Q: The target is a putative pre-16S rRNA nuclease from the Microgenomates group, possibly just one domain of it, and the binder is an 88-residue minibinder.

Target: MLLGIDYGLRNIGLAVSEGDFATPIGTVKVKNVKEALTAVSQIVSKWDISKIVVGVSEGKSKASALAFGTKLKSMLTLPLDYIDETLSSHEARTLRTKNRLEKDKEHAQAAAVILQRWLDSRSEI

Starting design: SEARRRWESFSPAERRRLIRNVRRAPDRRLVRRLRPHLMVLEEAIEQAEAAAAGDDDGGGPRIRFNVEGFEGPEAFLQTVFDAARAAQ

In silico complex, binder last:
């Protein structure tokens, strides 16, 4: 199973795929990178994850997402790819109204868009 | 909302039995498609049991699982019940 991650400093979005379609599965609130690594490690073990895809966007959070991915890769010894989420996050935000109660769904949906983009990039080959 | 009320009336043991029955359903393509959603349901059961026991309040980051189905919550749960019935 593949895992898609929308990494943020306080919120991590999660999605999975059996190979065809990305499914959003949840969100975790974290205080620091150690909590993020712990939460993802638990999912990787329990859900039998064999590959990770991390979204990165240009600007303020890029360095944090890259640092997170580096630490995660060294801990888990799994294949890990990055996907530019700038366009994917923009598409998700464009559909959104100002409903703050759905913010958690937004993070999980962003992870699904990230993972789906990686899945779709495979079929271009 | 009848599928949601039926699900909510189930004990954790009954919910786990339902999930086991779905995993044995004859439509193997449907079962494969449902698998991520069934795993989400199992996590929700475990979190509810941990909360009831009072064990898990401050042990680390808690993942809030989305229980949204692939066609909405009611349609998803109806599909789960139908698949479990087909396994019997």
């Amino acid at each position: 199973m593949l895992l898609g991650i929308d990494y943020g400093l306080r919120n991590i979005g999660l999605a999975v795929s059996e190979g065809d379609f990305a499914t959003p599965i949840g969100t975790v609130k974290v205080k620091n990178v150690k909590e993020a690594l712990t939460a993802v490690s638990q999912i990787v073990s329990k859900w039998d994850i064999s590959k990770i895809v991390v979204g990165v966007s240009e600007g303020k959070s890029k360095a944090s997402a890259l640092a997170f991915g580096t630490k995660l890769k060294s801990m888990l010894t799994l294949p890990l790819d990055y996907i530019d989420e700038t366009l994917s996050s923009h598409e998700a935000r464009t559909l959104r109204t100002k409903n703050r109660l759905e913010k958690d769904k937004e993070h999980a949906q962003a992870a699904a868009v990230i993972l789906q983009r990686w899945l779709d990039s495979r079929s271009e080959i | 909302s009848e599928a949601r009320r039926r699900w909510e009336s189930f004990s954790p043991a009954e919910r786990r039995r339902l999930i086991r029955n779905v995993r044995r359903a004859p439509d193997r393509r449907l079962v494969r498609r449902l698998r991520p959603h069934l795993m989400v349901l199992e996590e929700a059961i475990e979190q509810a049991e941990a909360a009831a026991a009072g064990d898990d309040d401050g042990g680390g980051p808690r993942i809030r699982f989305n229980v949204e189905g692939f066609e909405g919550p009611e349609a998803f749960l109806q599909t789960v019940f139908d698949a479990a019935r087909a396994a019997q």

How does the binder sit?

A: All structures and outcomes here come from computation, not measurement. The binder's third helix lies across the target's V16, T23, I25 and W47, with salt bridges to the target's E18 and K46. A binder loop follows, pairing its backbone with the target strand at I25 and T27 and resting I63 and F65 on hydrophobic side chains.

Q: Round one makes two substitutions in the binder, P36L and E46I. What happens?

A: P36 rests on the target's V16 and T23, and E46 forms a salt bridge with the target's K46. Predicted binding is reduced, and no reliable pose emerges. Leucine may fit poorly in proline's place, and isoleucine cannot pair with a charge, but either could be responsible.

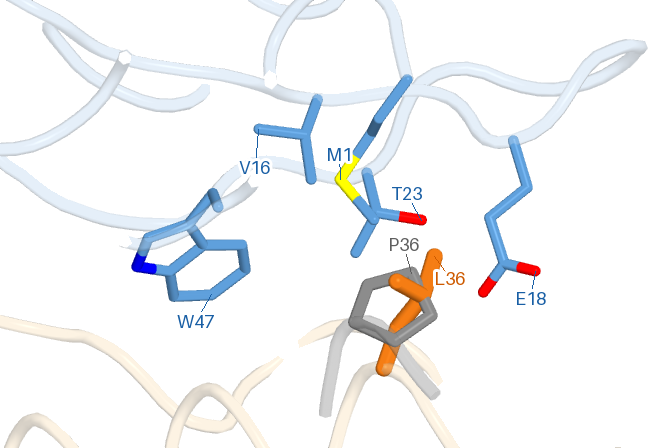
P36L near the target's V16, E18 and T23, with the old side chain gray, the new one orange and target residues blue. Only one of the repeated predictions is pictured each time, with dashes for its possible hydrogen bonds; the text counts only contacts that most of the models share.

Q: What about H37E with E43D?

A: H37 touches the target's T23, while E43 lies against the target's K46 and W47, making a salt bridge to the first and a hydrogen bond to the second. This is a poorer predicted binder, with an uncertain placement. Aspartate may be too short to serve both partners, though H37E could also contribute.

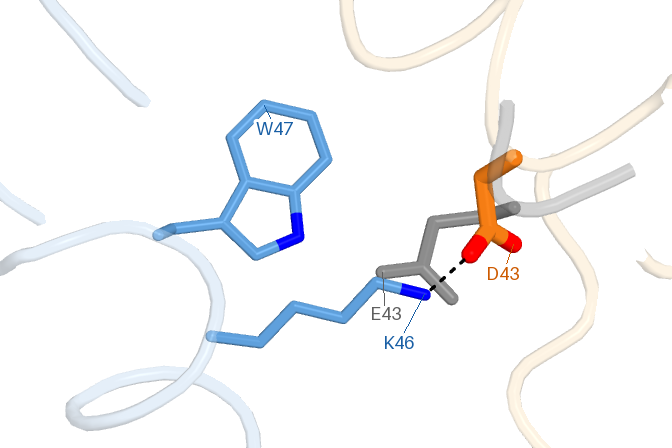
E43D beside the target's K46 and W47.

Q: And V40P with F65M?

A: V40 meets the target's I25 and W47, and F65 the target's I43 and W47. Predicted binding is greatly reduced, and the binder cannot be placed with confidence. Proline probably disturbs the helix, while methionine gives up a broad aromatic face.

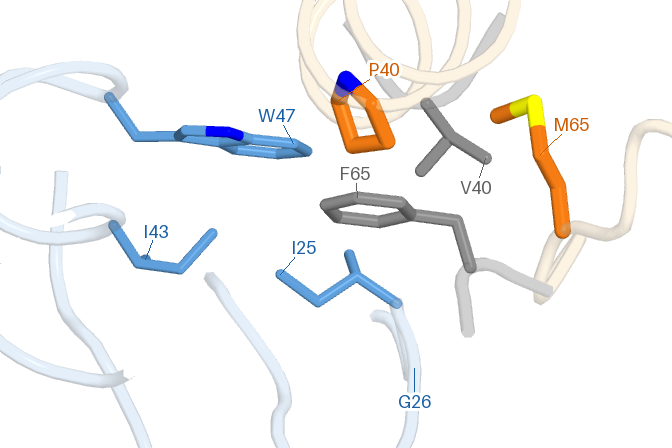
V40P and F65M, overlaid on the earlier pose, near the target's I25, I43 and W47.

Q: How does E43K fare alone?

A: It replaces the glutamate that engages the target's K46 and W47. The variant is a much poorer predicted binder, without a dependable pose. The likely cause is that an attraction to the target's lysine becomes a repulsion.

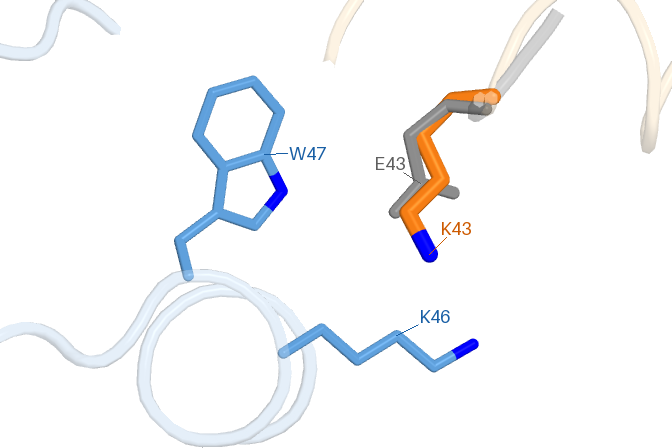
E43K beside the target's K46 and W47.

Q: What comes of R35F with V40T?

A: R35 forms a salt bridge with the target's E18, and V40 sits on the target's I25 and W47. Predicted binding is sharply reduced, leaving the pose unresolved. Losing the charge pair could explain it, as could putting a hydroxyl into a hydrophobic contact.

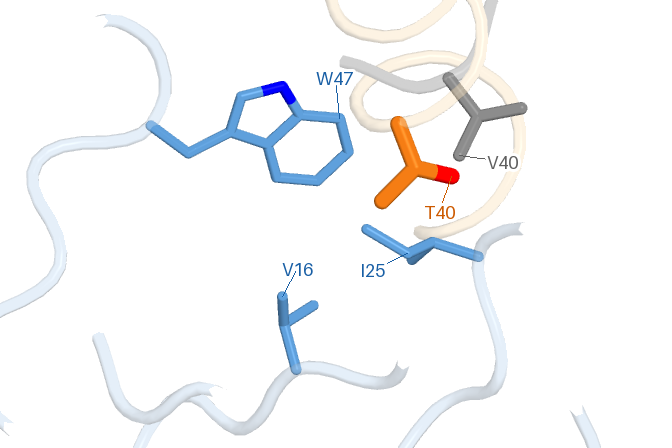
V40T, overlaid on the earlier pose, near the target's V16, I25 and W47.

Q: And R35K with P61E?

A: R35 pairs with the target's E18, and P61 nestles against the target's V28, E35, T38 and A39. This is a far poorer predicted binder, with no trustworthy pose. Lysine keeps the charge but has less reach, and the new glutamate may be repelled by the target's E35. Their effects cannot be separated.

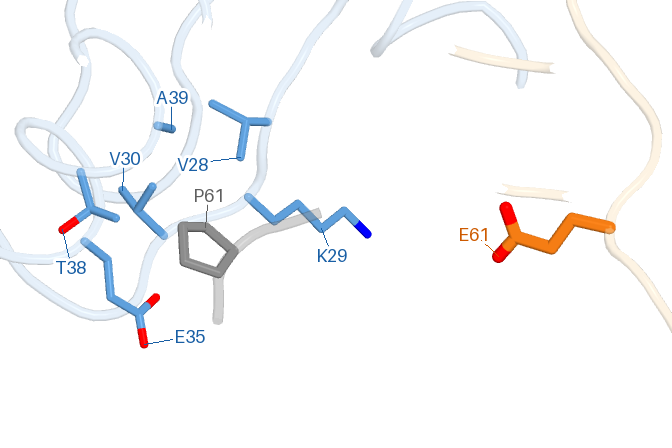
P61E, overlaid on the earlier pose, near the target's V28, E35, T38 and A39.

Q: The next round combines M39F and E43F. What follows?

A: Both original residues touch the target's W47, and E43 also pairs with the target's K46. Predicted binding is reduced. F39 keeps W47, adding a backbone hydrogen bond to it and a contact with the target's M1, but F43 touches only the target's Q42. The binder's I63 also leaves the target's L14. The lost polar bonds may outweigh the new packing.

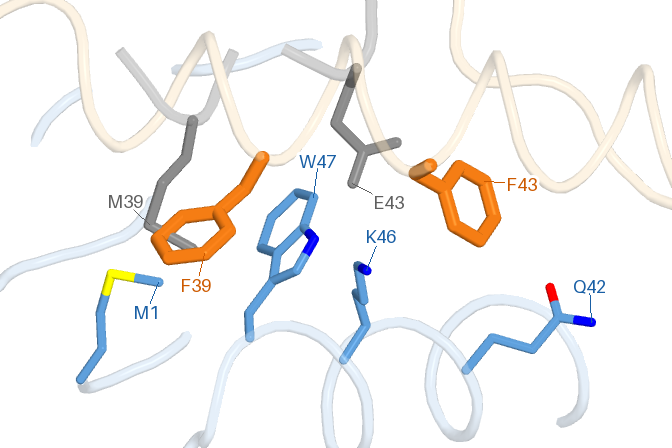
M39F and E43F among the target's M1, Q42, K46 and W47.

Q: What does M39V do?

A: M39 leans on the target's W47. With valine, predicted binding is greatly reduced and no convincing pose is found. A short, branched side chain probably fails to reach the tryptophan, and it also suits a helix less well.

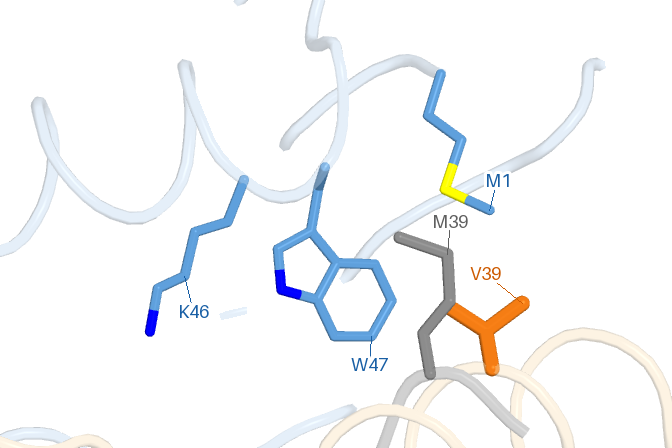
M39V near the target's M1, K46 and W47.

Q: How about R64E with E68D, in the loop?

A: R64 makes a backbone hydrogen bond with the target's T27 and a salt bridge with its D104, but lies near its positive K29. E68 only grazes the target's Q109. The pair gives a better predicted binder and becomes the working design. E64 keeps the backbone bond, though it now sits near the like-charged D104. D68 forms a salt bridge with the target's K105, despite the target's nearby E102. That bridge, or relief of the repulsion from K29, may account for the gain.

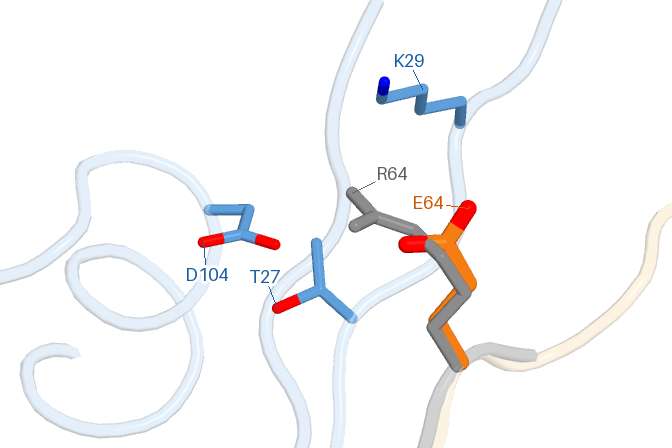
R64E near the target's T27, K29 and D104.

Q: And F70L?

A: F70 has no consistent contact with the target. Predicted binding is essentially unchanged, so the working design keeps phenylalanine. Leucine does touch the target's P24, but apparently adds too little to matter.

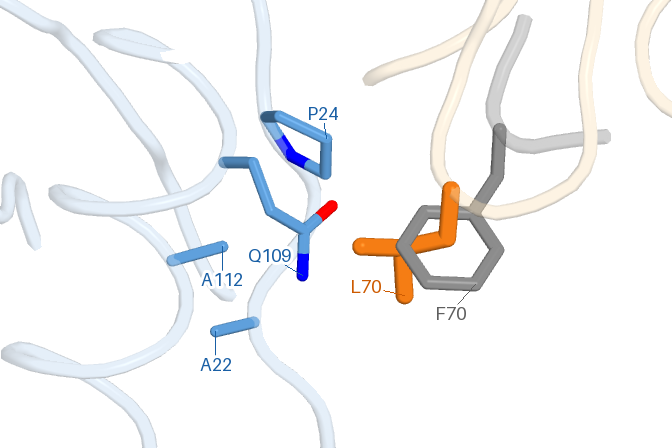
F70L near the target's A22, P24 and Q109.

Q: What happens with H37F and E43F?

A: H37 lies on the target's T23, and E43 bonds to the target's K46 and W47. The result is a poorer predicted binder. F37 still touches T23, while F43 merely rests on K46. The binder's I63 and F65 also lose the target's L14 and I43, respectively. Removing the glutamate's bonds plausibly loosens the fit, though H37F may share the blame.

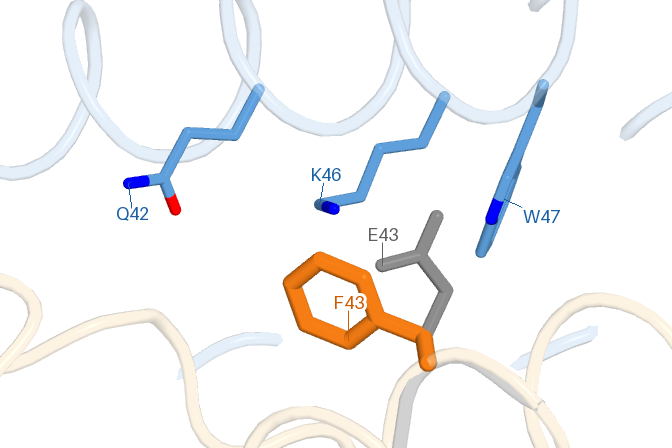
E43F near the target's Q42, K46 and W47, with the old binder overlaid on the new pose.

Q: What about G72D?

A: G72 is a loop residue with no regular target contact. Predicted binding is greatly improved, and the substitution joins the working design. D72 makes no steady contact either. Elsewhere, the binder's F65 gains the target's I25, V40 loses the target's W47, and N66 loses its backbone bond to I25. These shifts do not explain the gain, though replacing a flexible glycine might steady the loop.

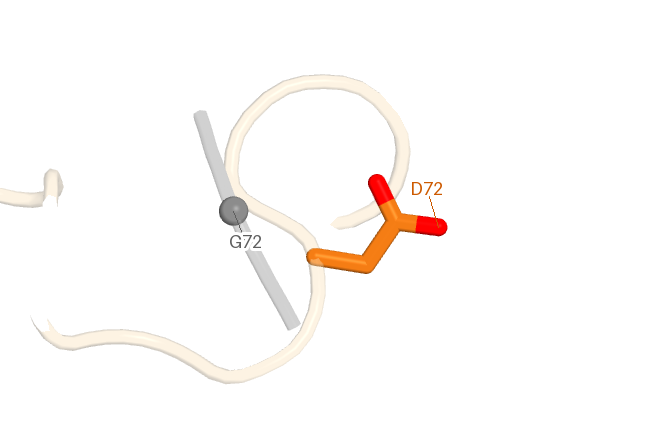
G72D, with the old binder overlaid on the new pose and no target residue close enough to draw.

Q: And V80L?

A: V80, in the binder's fourth helix, has no lasting contact with the target. Predicted binding is reduced. Leucine makes none either, so the contacts offer no explanation; it may crowd the binder's own packing.

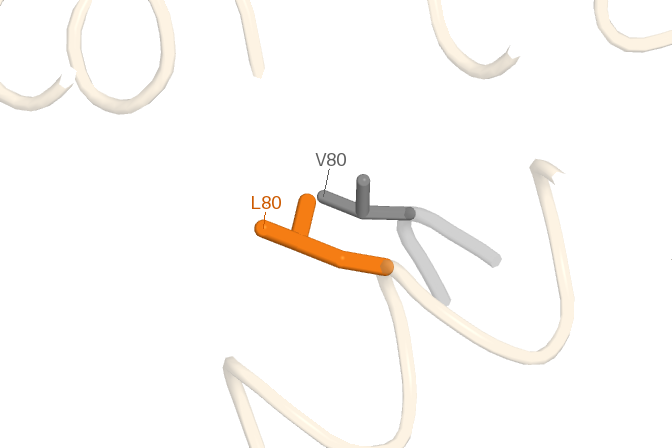
V80L, with no target residue close enough to draw.

Q: How do G69A and L77F fare together?

A: The backbone of G69 hydrogen-bonds to the target's Q109, while L77, in the fourth helix, has no steady target contact. This is a better predicted binder, and both substitutions are carried forward. A69 keeps the bond and adds contact with the target's P24, and the binder's N66 regains its backbone bond to the target's I25. F77 stays off the interface. Alanine's methyl group may help seat the loop, but an internal effect of F77 is also possible.

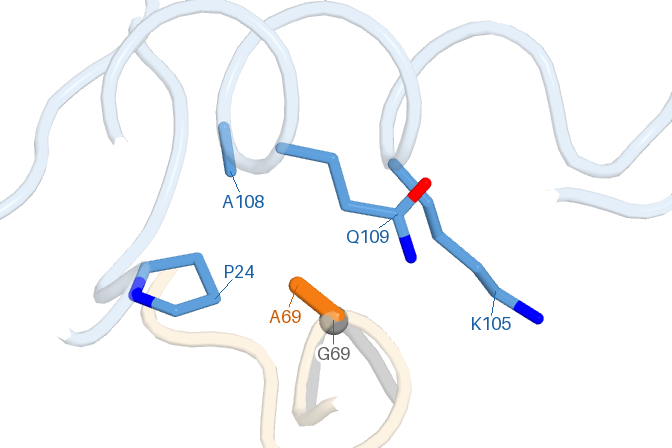
G69A near the target's P24, K105, A108 and Q109.

Q: What does E43F with A69G do?

A: E43 bonds to the target's K46 and W47, and A69 meets the target's P24 and Q109. Predicted binding is reduced by a wide margin. F43 touches K46 and W47 but bonds to neither, and G69 only brushes P24. The binder's P36 and D68 also lose the target's E18 and K105, respectively. Both substitutions remove interactions, so both may contribute.

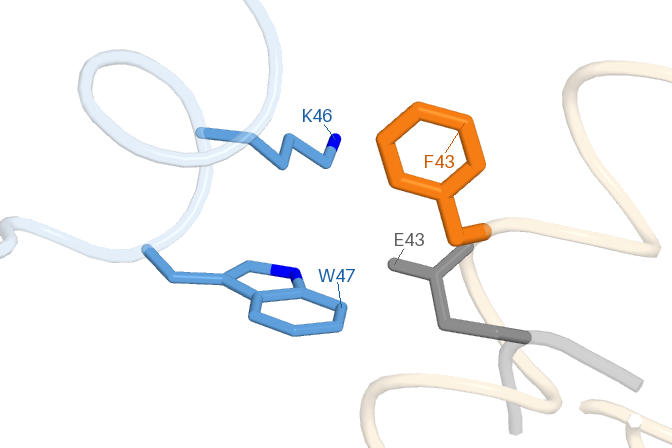
E43F beside the target's K46 and W47.

Q: And E64D?

A: E64 pairs its backbone with the target's T27 and lies near the target's negative D104. Predicted binding stays about the same, so glutamate remains. Aspartate keeps the backbone bond and is no longer close to D104, suggesting that this repulsion costs little.

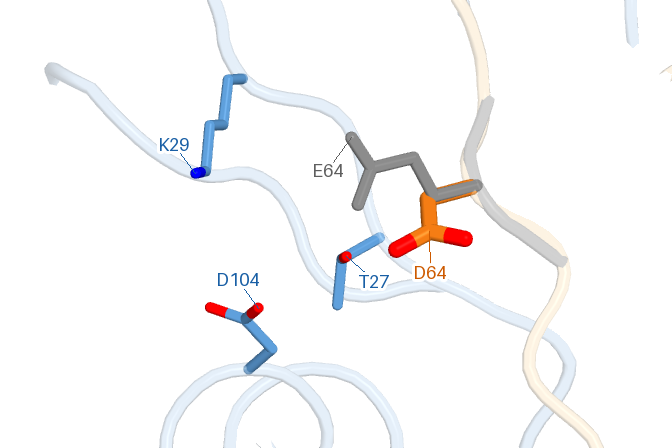
E64D near the target's T27, K29 and D104.

Q: Which design comes out best overall?

A: The one carrying R64E, E68D, G69A, G72D and L77F. It is a far better predicted binder than the start, with a confidently modelled interface.

Final design: SEARRRWESFSPAERRRLIRNVRRAPDRRLVRRLRPHLMVLEEAIEQAEAAAAGDDDGGGPRIEFNVDAFEDPEAFFQTVFDAARAAQ

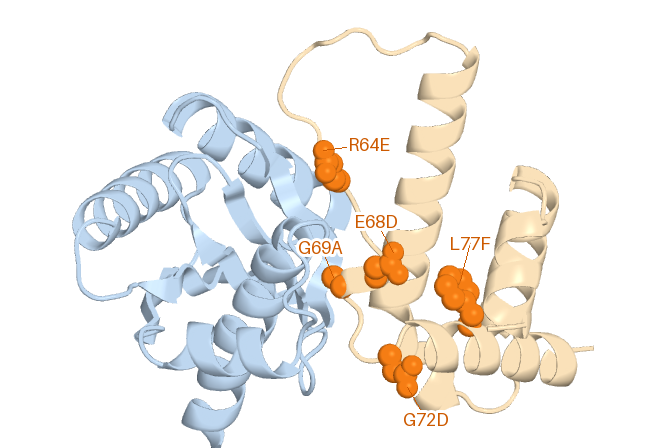
The final complex, with the target pale blue, the binder pale orange and side chains that differ from the start as orange spheres.

Q: What does this target want from a binder?

A: On the helix, the predictions favor glutamate at binder position 43, facing the target's K46 and W47, and a long hydrophobic side chain at 39 to reach W47. They also favor keeping the binder's R35 and E46 for salt bridges and P36, H37, V40, P61 and F65 for packing, although these were changed only in pairs.

In the binder's loop, the preferred arrangement has backbone bonds from 64 and 66 to the target strand, either acidic residue at 64, aspartate at 68 by the target's K105 and alanine at 69 against the target's P24. Away from the interface, aspartate at 72 brings a large predicted gain, and phenylalanine at 77 accompanies another improvement.

The predictions argue against lysine at binder position 43, valine at 39 and leucine at 80. Every variant with aspartate or phenylalanine at 43 is also a poorer predicted binder, though each carries a second substitution.